# Substitutions in a helical minibinder against an ArsR family regulator

The starting design was a 76-residue minibinder of three helices, modelled against an ArsR family transcriptional regulator from Actinomycetes. The structures and binding effects described here are plausible, but they are computed predictions and were not measured.

Target sequence: MDGSTVAAQDRDDEGLGHQHPVDPERVAAARRRQLSVDDASRLTALLGLLADPVRVRILYALDSVEELCVGDLVMALNSTQDAVGYGLRMLRTAGLVTNRRAGRTVYYRLADEFPEPLREHCLRRLVQLTRRRDGEELVTDD

Starting binder sequence: SLEAILEALKDPKGRDKYALRTLIQFERRNGNSERLREILRDLERGARAAERIGNREAARFFRSLAREARRLLRRA

Computed backbone of the complex, before any changes:
């Protein structure tokens, strides 16, 4: 006779017993607009590469001043040659930066194919959020 | 195996490996063999550069990803 023990939980579940879809028009719209699994995976991979302070600072510096060699990036970021070198390799392998040789010096810059939404929103606007979070909302200024 | 994935994602090198592997697989699934060959060359250069400075962990990291890219190019 354990039905009485469950009865109290059944009463609490009353709001959960409706049929789906509750809103057929919103479900249909969400399906038409959905992000594919493949696109979601690529997006999270790109965001994962940006989830590193050294790599974000490299990209921000290159967006700010066009190009820098490895030594100057090490100096500008007050970092190490190993950390900057590894970060640049990761970014180049992902297609986010490219380089050119000028004599003995190798300069890095954002790739020509650098995704403009990533440049605009992750490098420029989200950085502004970290600078303005003390009681101010980030405003769109483009 | 779920625990292995979660463990890899907790450290920076595990996240980097997952991210680059995902991008490599994306290029293969989209038929971008020329881009995948460029990625393979970059990974091989990274491994050699890491070996020259004695960074065995980085060298192993880049070689592991290069093996995967090479395998995917053969399957195309």
């Amino acid at each position: 006779m354990d039905g009485s023990t469950v009865a109290a939980q059944d009463r609490d579940d009353e709001g959960l017993g409706h049929q789906h879809p509750v809103d057929p028009e919103r479900v249909a719209a969400a399906r038409r607009r959905q992000l594919s699994v493949d696109d979601a995976s690529r997006l999270t991979a790109l965001l994962g590469l940006l989830a590193d302070p050294v790599r974000v600072r490299i990209l921000y510096a290159l967006d700010s001043v066009e190009e820098l060699c490895v030594g100057d990036l090490v100096m500008a970021l007050n970092s190490t040659q190993d950390a900057v070198g590894y970060g640049l390799r990761m970014l180049r392998t992902a297609g986010l930066v490219t380089n050119r040789r000028a004599g003995r010096t190798v300069y890095y810059r954002l790739a020509d194919e650098f995704p403009e939404p990533l440049r605009e929103h992750c490098l420029r606007r989200l950085v502004q959020l970290t600078r303005r979070r003390d009681g101010e909302e980030l405003v769109t200024d483009d | 195996s779920l625990e292995a994935i979660l463990e890899a994602l907790k450290d920076p090198k595990g996240r980097d490996k997952y991210a680059l592997r995902t991008l490599i697989q994306f290029e293969r699934r989209n038929g971008n063999s020329e881009r995948l060959r460029e990625i393979l060359r970059d990974l091989e250069r990274g491994a050699r550069a890491a070996e020259r400075i004695g960074n065995r962990e980085a060298a192993r990291f880049f070689r592991s990803l290069a093996r995967e890219a090479r395998r995917l190019l053969r399957r195309a």

The binder's first helix made most of the contacts. Its Ala19, Leu20 and Leu23 covered a largely nonpolar patch formed by target Ala45, Leu46, Leu49, Met90, Thr93 and Ala94. On either side, binder Asp16 paired with target Arg55, and binder Arg29 with target Asp38. The second helix ran past target Arg92 and Thr93, while the third laid two phenylalanines against target Tyr86, Arg89 and Met90.

Each candidate was made from the best design so far, called the reference, and compared with it.

## D42N+G46K

Binder Asp42 formed a salt bridge with target Arg92, and binder Gly46 grazed target Arg89. D42N+G46K yielded a binder predicted to grip the target far less firmly than the reference. The candidate could not be placed reliably, so its contacts were unknown. Removing an acid and adding a base beside two arginines probably made the local charge less favorable.

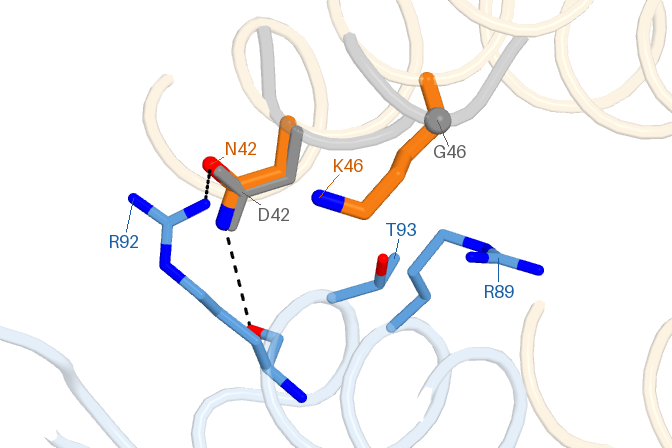
D42N+G46K near target Arg89, Arg92 and Thr93, with old side chains gray, new ones orange and target residues blue. Dashes in these pictures mark polar contacts in a single prediction; some don't hold up in repeat predictions, and the text doesn't count them.

## L20F+R29N

Binder Leu20 rested on target Leu49, Met90 and Thr93, while binder Arg29 paired with target Asp38. For the L20F+R29N variant, the prediction was worse binding. No dependable pose emerged. Phenylalanine may have fitted poorly in leucine's space, and neutral asparagine could not keep the salt bridge; either could have been responsible.

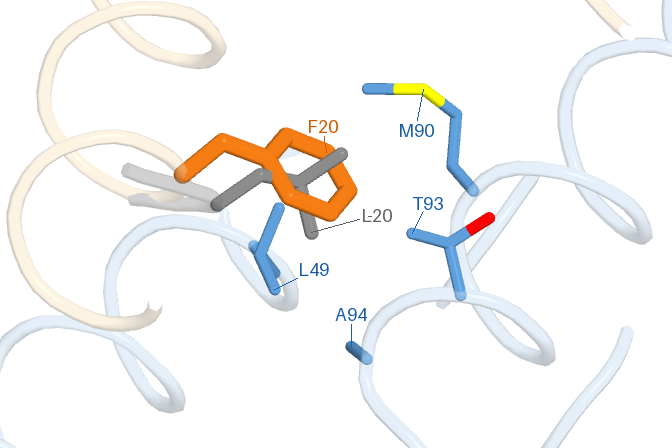
L20F beside target Leu49, Met90, Thr93 and Ala94.

## R15W+R35F+I53L

Binder Arg15 and Ile53 lightly touched target Ala51 and Asp82, respectively, and binder Arg35 hydrogen-bonded to the backbone of target Thr93. With R15W+R35F+I53L, predicted binding was greatly diminished. The binder's position became uncertain. Phenylalanine's side chain cannot donate a hydrogen bond as arginine's does, which offered one possible explanation.

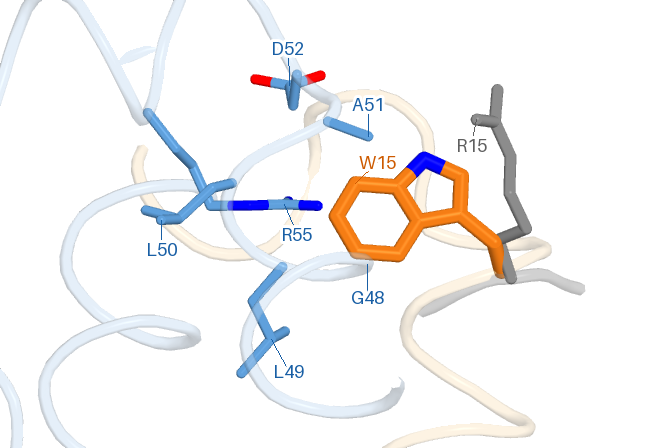
R15W, laid onto the earlier design's pose, near target Gly48, Leu49, Ala51, Asp52 and Arg55.

## D16S+I39V

Binder Asp16 paired with target Arg55, hydrogen-bonded to Tyr86 and lay against Tyr86 and Met90. Binder Ile39 only brushed target Thr93. Computed binding by the D16S+I39V variant trailed far behind that of the reference, and no trustworthy pose was found. The likelier cause was the loss of aspartate, since serine has neither its charge nor its reach.

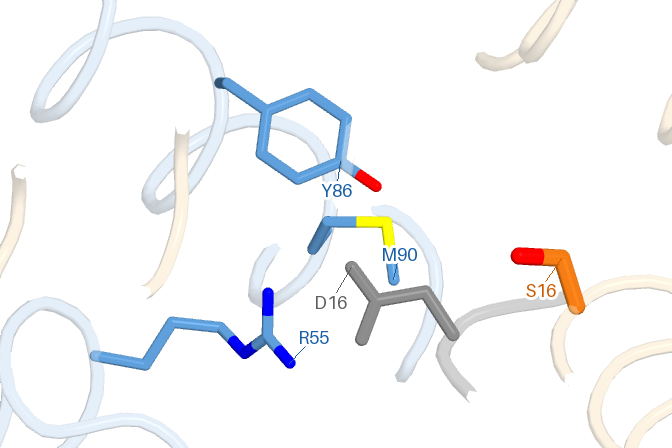
D16S, laid onto the earlier design's pose, with target Arg55, Tyr86 and Met90.

## T22M+I39R

Binder Thr22 sat against target Ser41 and Ala45, and binder Ile39 was at the edge of target Thr93. T22M+I39R produced a binder expected to hold the target much less firmly than the reference. Its placement was unresolved. Both replacements were longer, and arginine added positive charge near an already basic stretch of the target, so crowding or repulsion was possible.

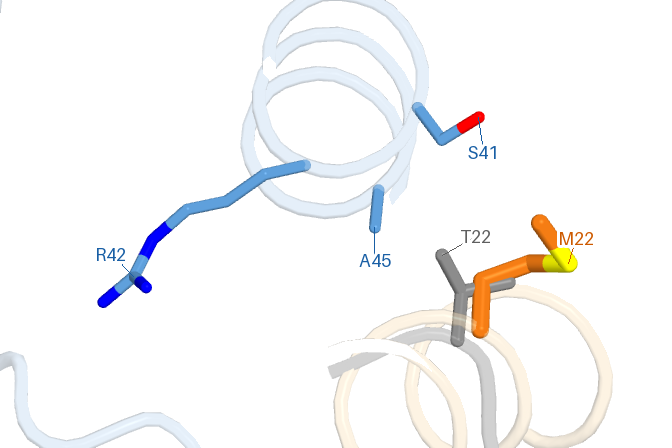
T22M beside target Ser41, Arg42 and Ala45.

## L20M+I39H

Binder Leu20 covered target Leu49, Met90 and Thr93, with binder Ile39 just reaching Thr93. The L20M+I39H variant was predicted to bind worse, again without a reliable pose. Flexible methionine may have filled the patch less snugly than leucine, or the more polar histidine may have been a poor stand-in for isoleucine. The starting design remained the reference.

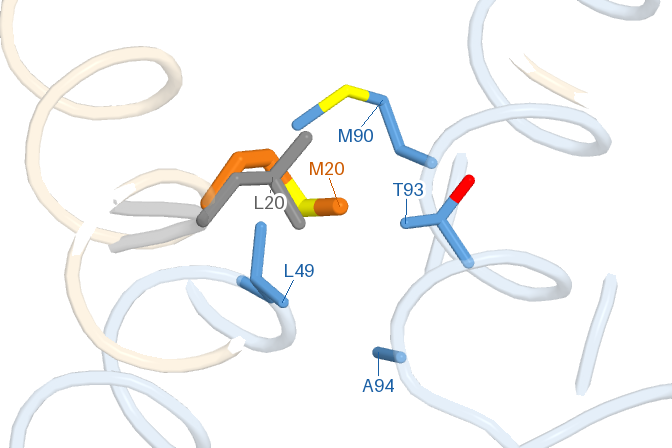
L20M beside target Leu49, Met90, Thr93 and Ala94.

## F26Y+R45E

Binder Phe26 leaned on target Arg42, while binder Arg45 sat close to the like charge of target Arg92. With F26Y+R45E, predicted binding was enhanced.

Binder Tyr26 kept the contact with target Arg42, added one with Asp38 and hydrogen-bonded to Asp39. Binder Glu45 formed salt bridges with target Arg89 and Arg92. Both changes made chemical sense: a hydroxyl found an acceptor, and repulsion became attraction. Their separate shares were unknown, and both were carried forward in the new reference.

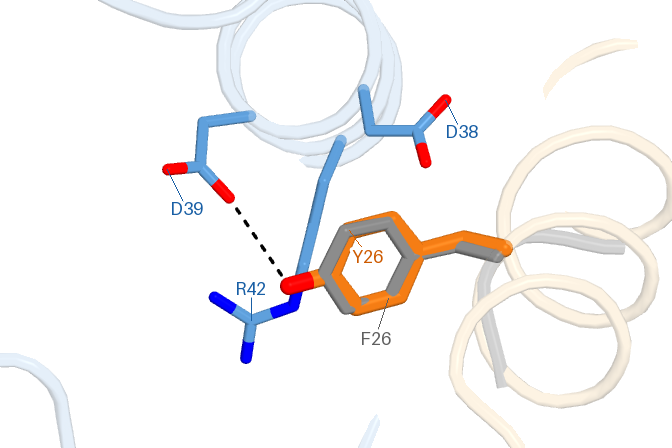
F26Y with target Asp38, Asp39 and Arg42.

## L20I+T22F+L23A

Binder Leu20 now touched target Met90 and Thr93, and binder Thr22 touched target Ser41 and Ala45. Binder Leu23 nestled among target Arg42, Ala45, Leu46 and Ala94. Modelled binding by the L20I+T22F+L23A variant fell short of the reference.

Binder Ile20 kept its partners and Phe22 additionally reached target Arg42, but binder Ala23 merely skimmed target Thr93. Binder Asp42 and Leu43 also lost their packing on that threonine. New contacts from binder Arg15 and Tyr18 apparently could not make up for the space leucine had vacated.

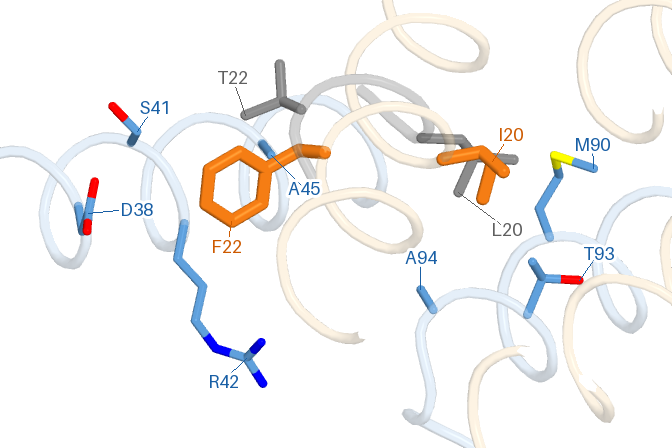
T22F and L20I among target Asp38, Ser41, Arg42, Ala45, Met90, Thr93 and Ala94.

## K13M+I53K

Binder Lys13 lay against target Tyr86, and binder Ile53 made slight contact with target Asp82. K13M+I53K yielded a binder predicted to grip the target more firmly than the reference.

Binder Lys53 formed a salt bridge with target Asp82, whereas binder Met13 only grazed target Tyr86. Giving the aspartate a charged partner was the more visible explanation, although removing the charge at position 13 may also have helped. This candidate became the reference.

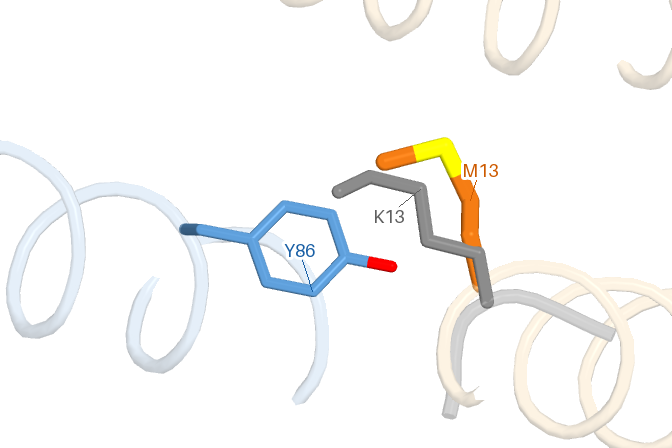
K13M beside target Tyr86.

## E3S+L6D+P12L

Binder Glu3, Leu6 and Pro12 had no lasting contact with the target. For the E3S+L6D+P12L variant, the prediction was better binding.

Binder Ser3 and Asp6 still made no steady contact, but Leu12 brushed target Asp52 and Arg55, and binder Arg15 gained a hydrogen bond to the backbone of target Ala51. Replacing proline may have let this part of the helix settle closer, though such small contact changes did not fully explain the gain. All three substitutions entered the reference.

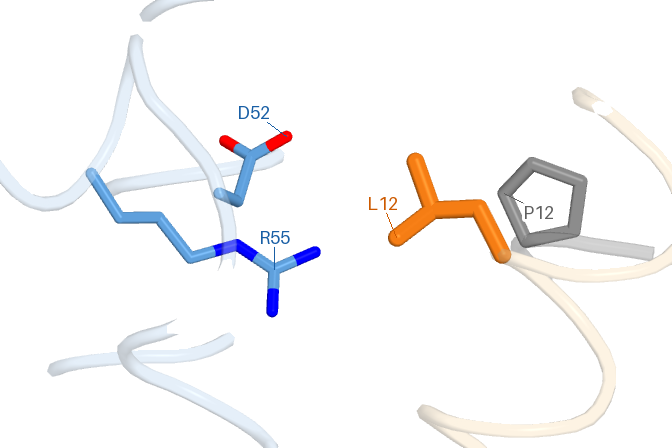
P12L near target Asp52 and Arg55.

## D42E+F62V

Binder Asp42 lay against target Arg92, formed a salt bridge with it and shared a backbone hydrogen bond with Arg89. Binder Phe62 covered target Tyr86, Arg89 and Met90. With D42E+F62V, computed binding dropped sharply.

Binder Glu42 paired with both arginines, but binder Glu45 lost its bridge to target Arg92, and binder Val62 had no steady contact. Losing the broad aromatic face was probably costly, and the longer acid may merely have competed with its neighbor.

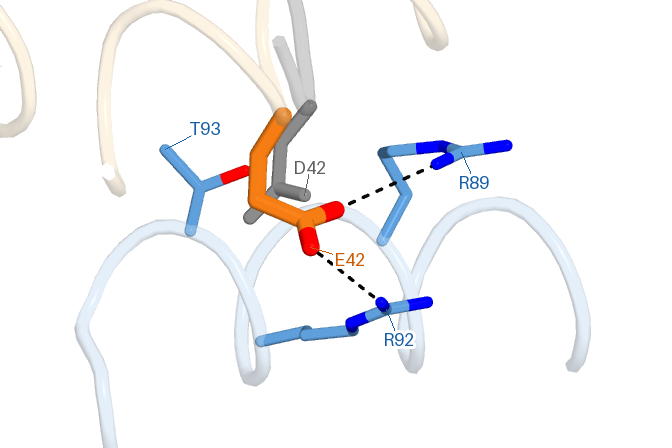
D42E with target Arg89, Arg92 and Thr93.

## R29T+D42A

Binder Arg29 and Asp42 formed salt bridges with target Asp38 and Arg92, respectively. Predicted binding by the R29T+D42A variant lagged far behind that of the reference.

Binder Thr29 scarcely reached target Asp38, and binder Ala42 only brushed target Thr93. Binder Asn30 also lost a hydrogen bond to target Asp38, and binder Glu45 its bridge to target Arg89. Removing charge pairs on two helices likely loosened the polar rim of the interface.

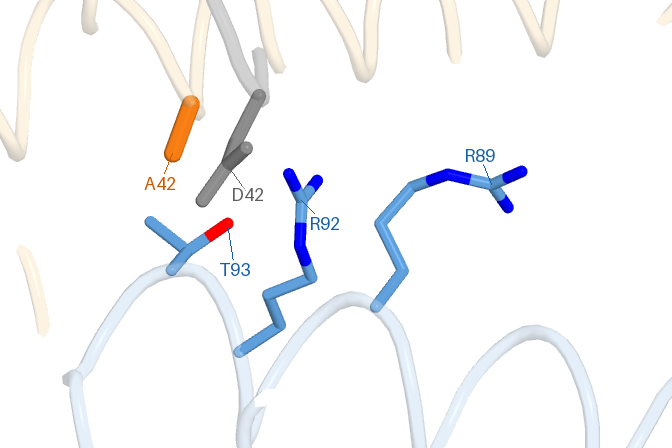
D42A near target Arg89, Arg92 and Thr93.

## L20A+L43I

Binder Leu20 sat on target Leu49, Met90 and Thr93, while binder Leu43 lightly touched Thr93. L20A+L43I gave a binder expected to hold the target far less firmly than the reference.

Binder Ala20 hardly reached target Met90 and Thr93, and binder Ile43 remained marginal. Contacts with target Asp38 and Arg89 were lost elsewhere. Alanine probably left a gap in the nonpolar center, but isoleucine, which branches next to the backbone, could also have disturbed the binder's own packing.

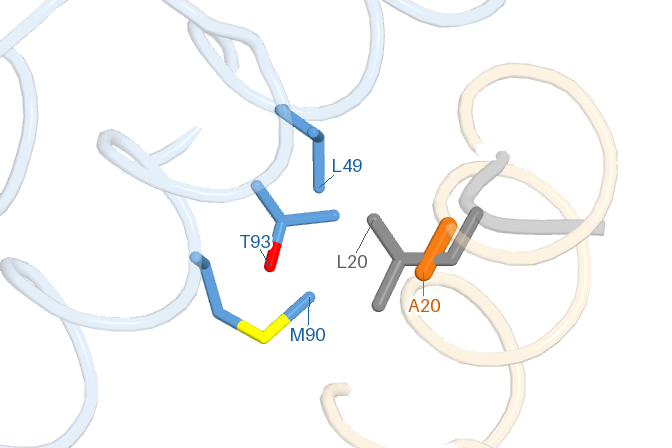
L20A beside target Leu49, Met90 and Thr93.

## A19N+E45S

Binder Ala19 rested on target Ala45 and Leu49, and binder Glu45 bridged target Arg89 and Arg92. The A19N+E45S variant was predicted to bind better.

Binder Asn19 kept alanine's contacts and extended to target Gly48, whose lack of a side chain presumably left room. Binder Ser45 gave up the salt bridges for a hydrogen bond to target Arg89. An acid was therefore apparently dispensable here, suggesting that part of the earlier gain came from simply removing the binder's arginine. The reference took on both substitutions.

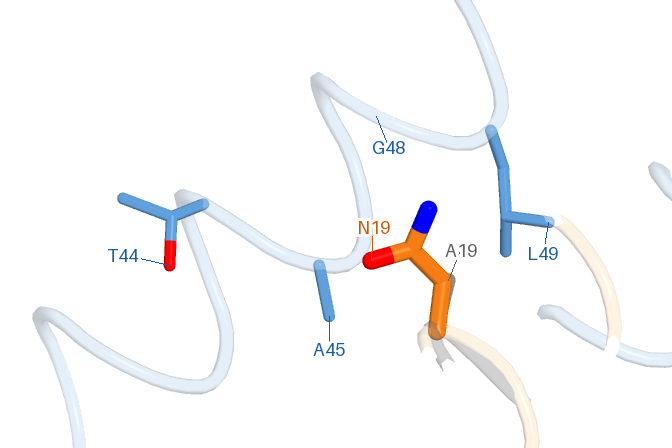
A19N with target Thr44, Ala45, Gly48 and Leu49.

## M13K+N19Y

Binder Met13 now lay against target Tyr86, and binder Asn19 against target Ala45, Gly48 and Leu49. With M13K+N19Y, predicted binding was greatly reduced.

Binder Lys13 only skimmed target Tyr86, while binder Tyr19 spread over target Ala45, Leu46, Leu49 and Ala94. Meanwhile, binder Asp16 and Leu20 lost target Leu49, and binder Leu23 lost target Arg42. The large ring seemed to displace its neighbors, though the restored lysine may have contributed.

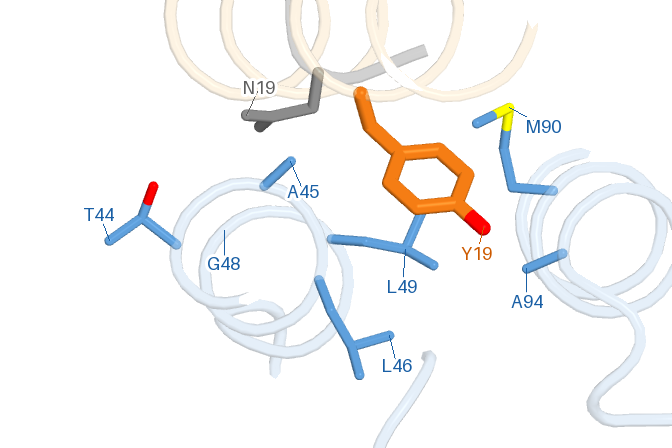
N19Y among target Thr44, Ala45, Leu46, Gly48, Leu49, Met90 and Ala94.

## L12K+Y26F+F61Q

Binder Leu12 touched target Asp52, Arg55 and Tyr86. Binder Tyr26 lay on target Asp38 and Arg42 and hydrogen-bonded to Asp39, and binder Phe61 rested on target Met90. Modelled binding by the L12K+Y26F+F61Q variant trailed that of the reference.

Binder Lys12 paired with target Asp52 but also approached the positive Arg55. Binder Phe26 retained only target Arg42, and binder Gln61 had no steady partner. The new salt bridge probably could not offset the repulsion, the missing hydroxyl and the lost packing together.

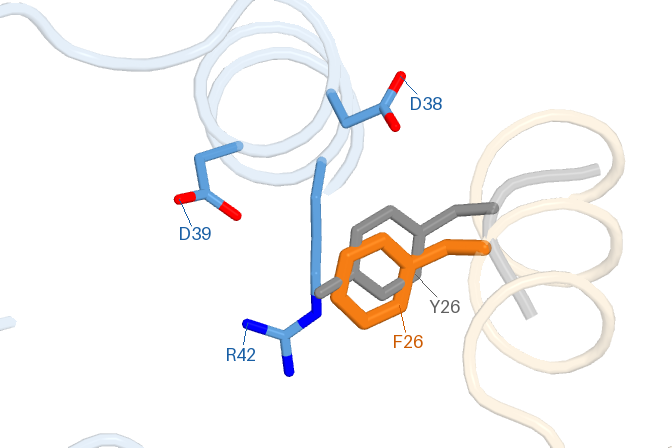
Y26F with target Asp38, Asp39 and Arg42.

## D16N+R29K+F62H

Binder Asp16 paired with target Arg55, hydrogen-bonded to Tyr86 and fitted against Leu49, Tyr86 and Met90. Binder Arg29 paired with target Asp38, and binder Phe62 covered target Tyr86, Arg89 and Met90. D16N+R29K+F62H yielded a binder predicted to grip far less firmly than the reference.

No convincing pose was obtained. Each substitution looked conservative, yet asparagine removed a charge, lysine shortened a side chain and histidine made a ring more polar. Any of these could have mattered.

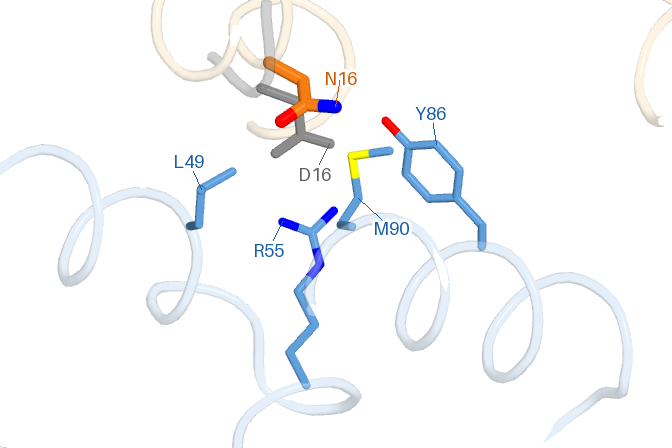
D16N, laid onto the earlier design's pose, with target Leu49, Arg55, Tyr86 and Met90.

## M13I+L43I

Binder Met13 lay against target Tyr86, and binder Leu43 grazed target Thr93. For the M13I+L43I variant, the prediction was much worse binding.

Binder Ile13 made only faint contact with target Tyr86, binder Ile43 lost steady contact, and binder Phe61 came off target Met90. These modest changes did not readily explain so large a drop. Both candidates containing L43I fared badly, hinting at a role in the binder's own packing, but it was never tested alone.

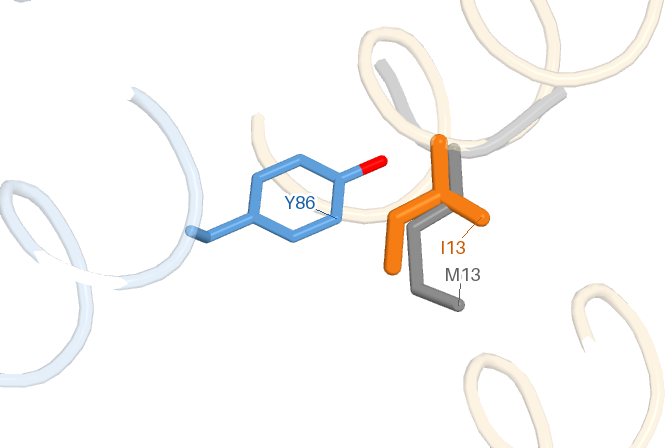
M13I beside target Tyr86.

## The final design

The best design overall was the reference established by A19N+E45S. Relative to the start it carried E3S+L6D+P12L+K13M+A19N+F26Y+R45S+I53K. It was predicted to bind far better than the starting design, with a confidently modelled interface.

Final binder sequence: SLSAIDEALKDLMGRDKYNLRTLIQYERRNGNSERLREILRDLESGARAAERKGNREAARFFRSLAREARRLLRRA

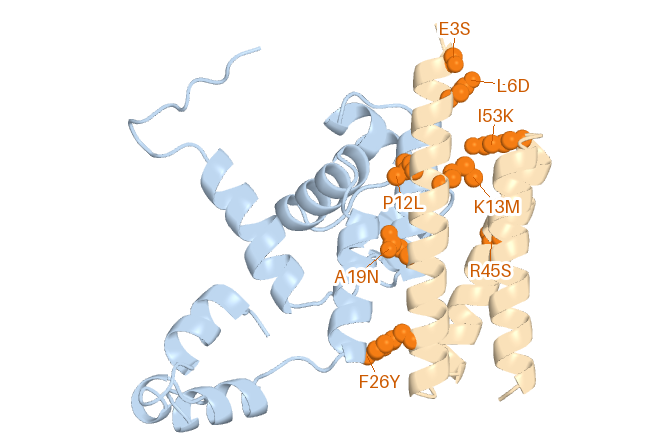
The whole final complex, with the target pale blue, the binder pale orange and side chains that differ from the start as orange spheres.

## What this target wants from a binder

Substitutions always came in groups, so preferences at single positions were inferred. In the center, the predictions favored binder Leu20 and Leu23 on the patch around target Leu46, Leu49, Met90 and Thr93, with Phe61 and Phe62 covering the neighboring surface of target Tyr86, Arg89 and Met90. Modest side chains suited binder positions 19 and 22, as with asparagine and threonine.

Around that center, they favored matched polar partners: binder Asp16 for target Arg55 and Tyr86, binder Arg29 for target Asp38, binder Asp42 for target Arg92, and binder Lys53 for target Asp82. Binder Tyr26 offered a hydroxyl to target Asp39, and binder Ser45 one to target Arg89. Binder Leu12 and Met13 supplied nonpolar contact near target Tyr86, while binder Arg15 and Arg35 bonded to the target's backbone.

The predictions argued against positive charge facing target Arg55, Arg89 or Arg92, neutralizing binder Asp16 or Asp42, shrinking the central leucines or phenylalanines, and placing a large ring at binder position 19. They also favored leaving binder Ile39 and Leu43 alone, despite their modest contact with the target.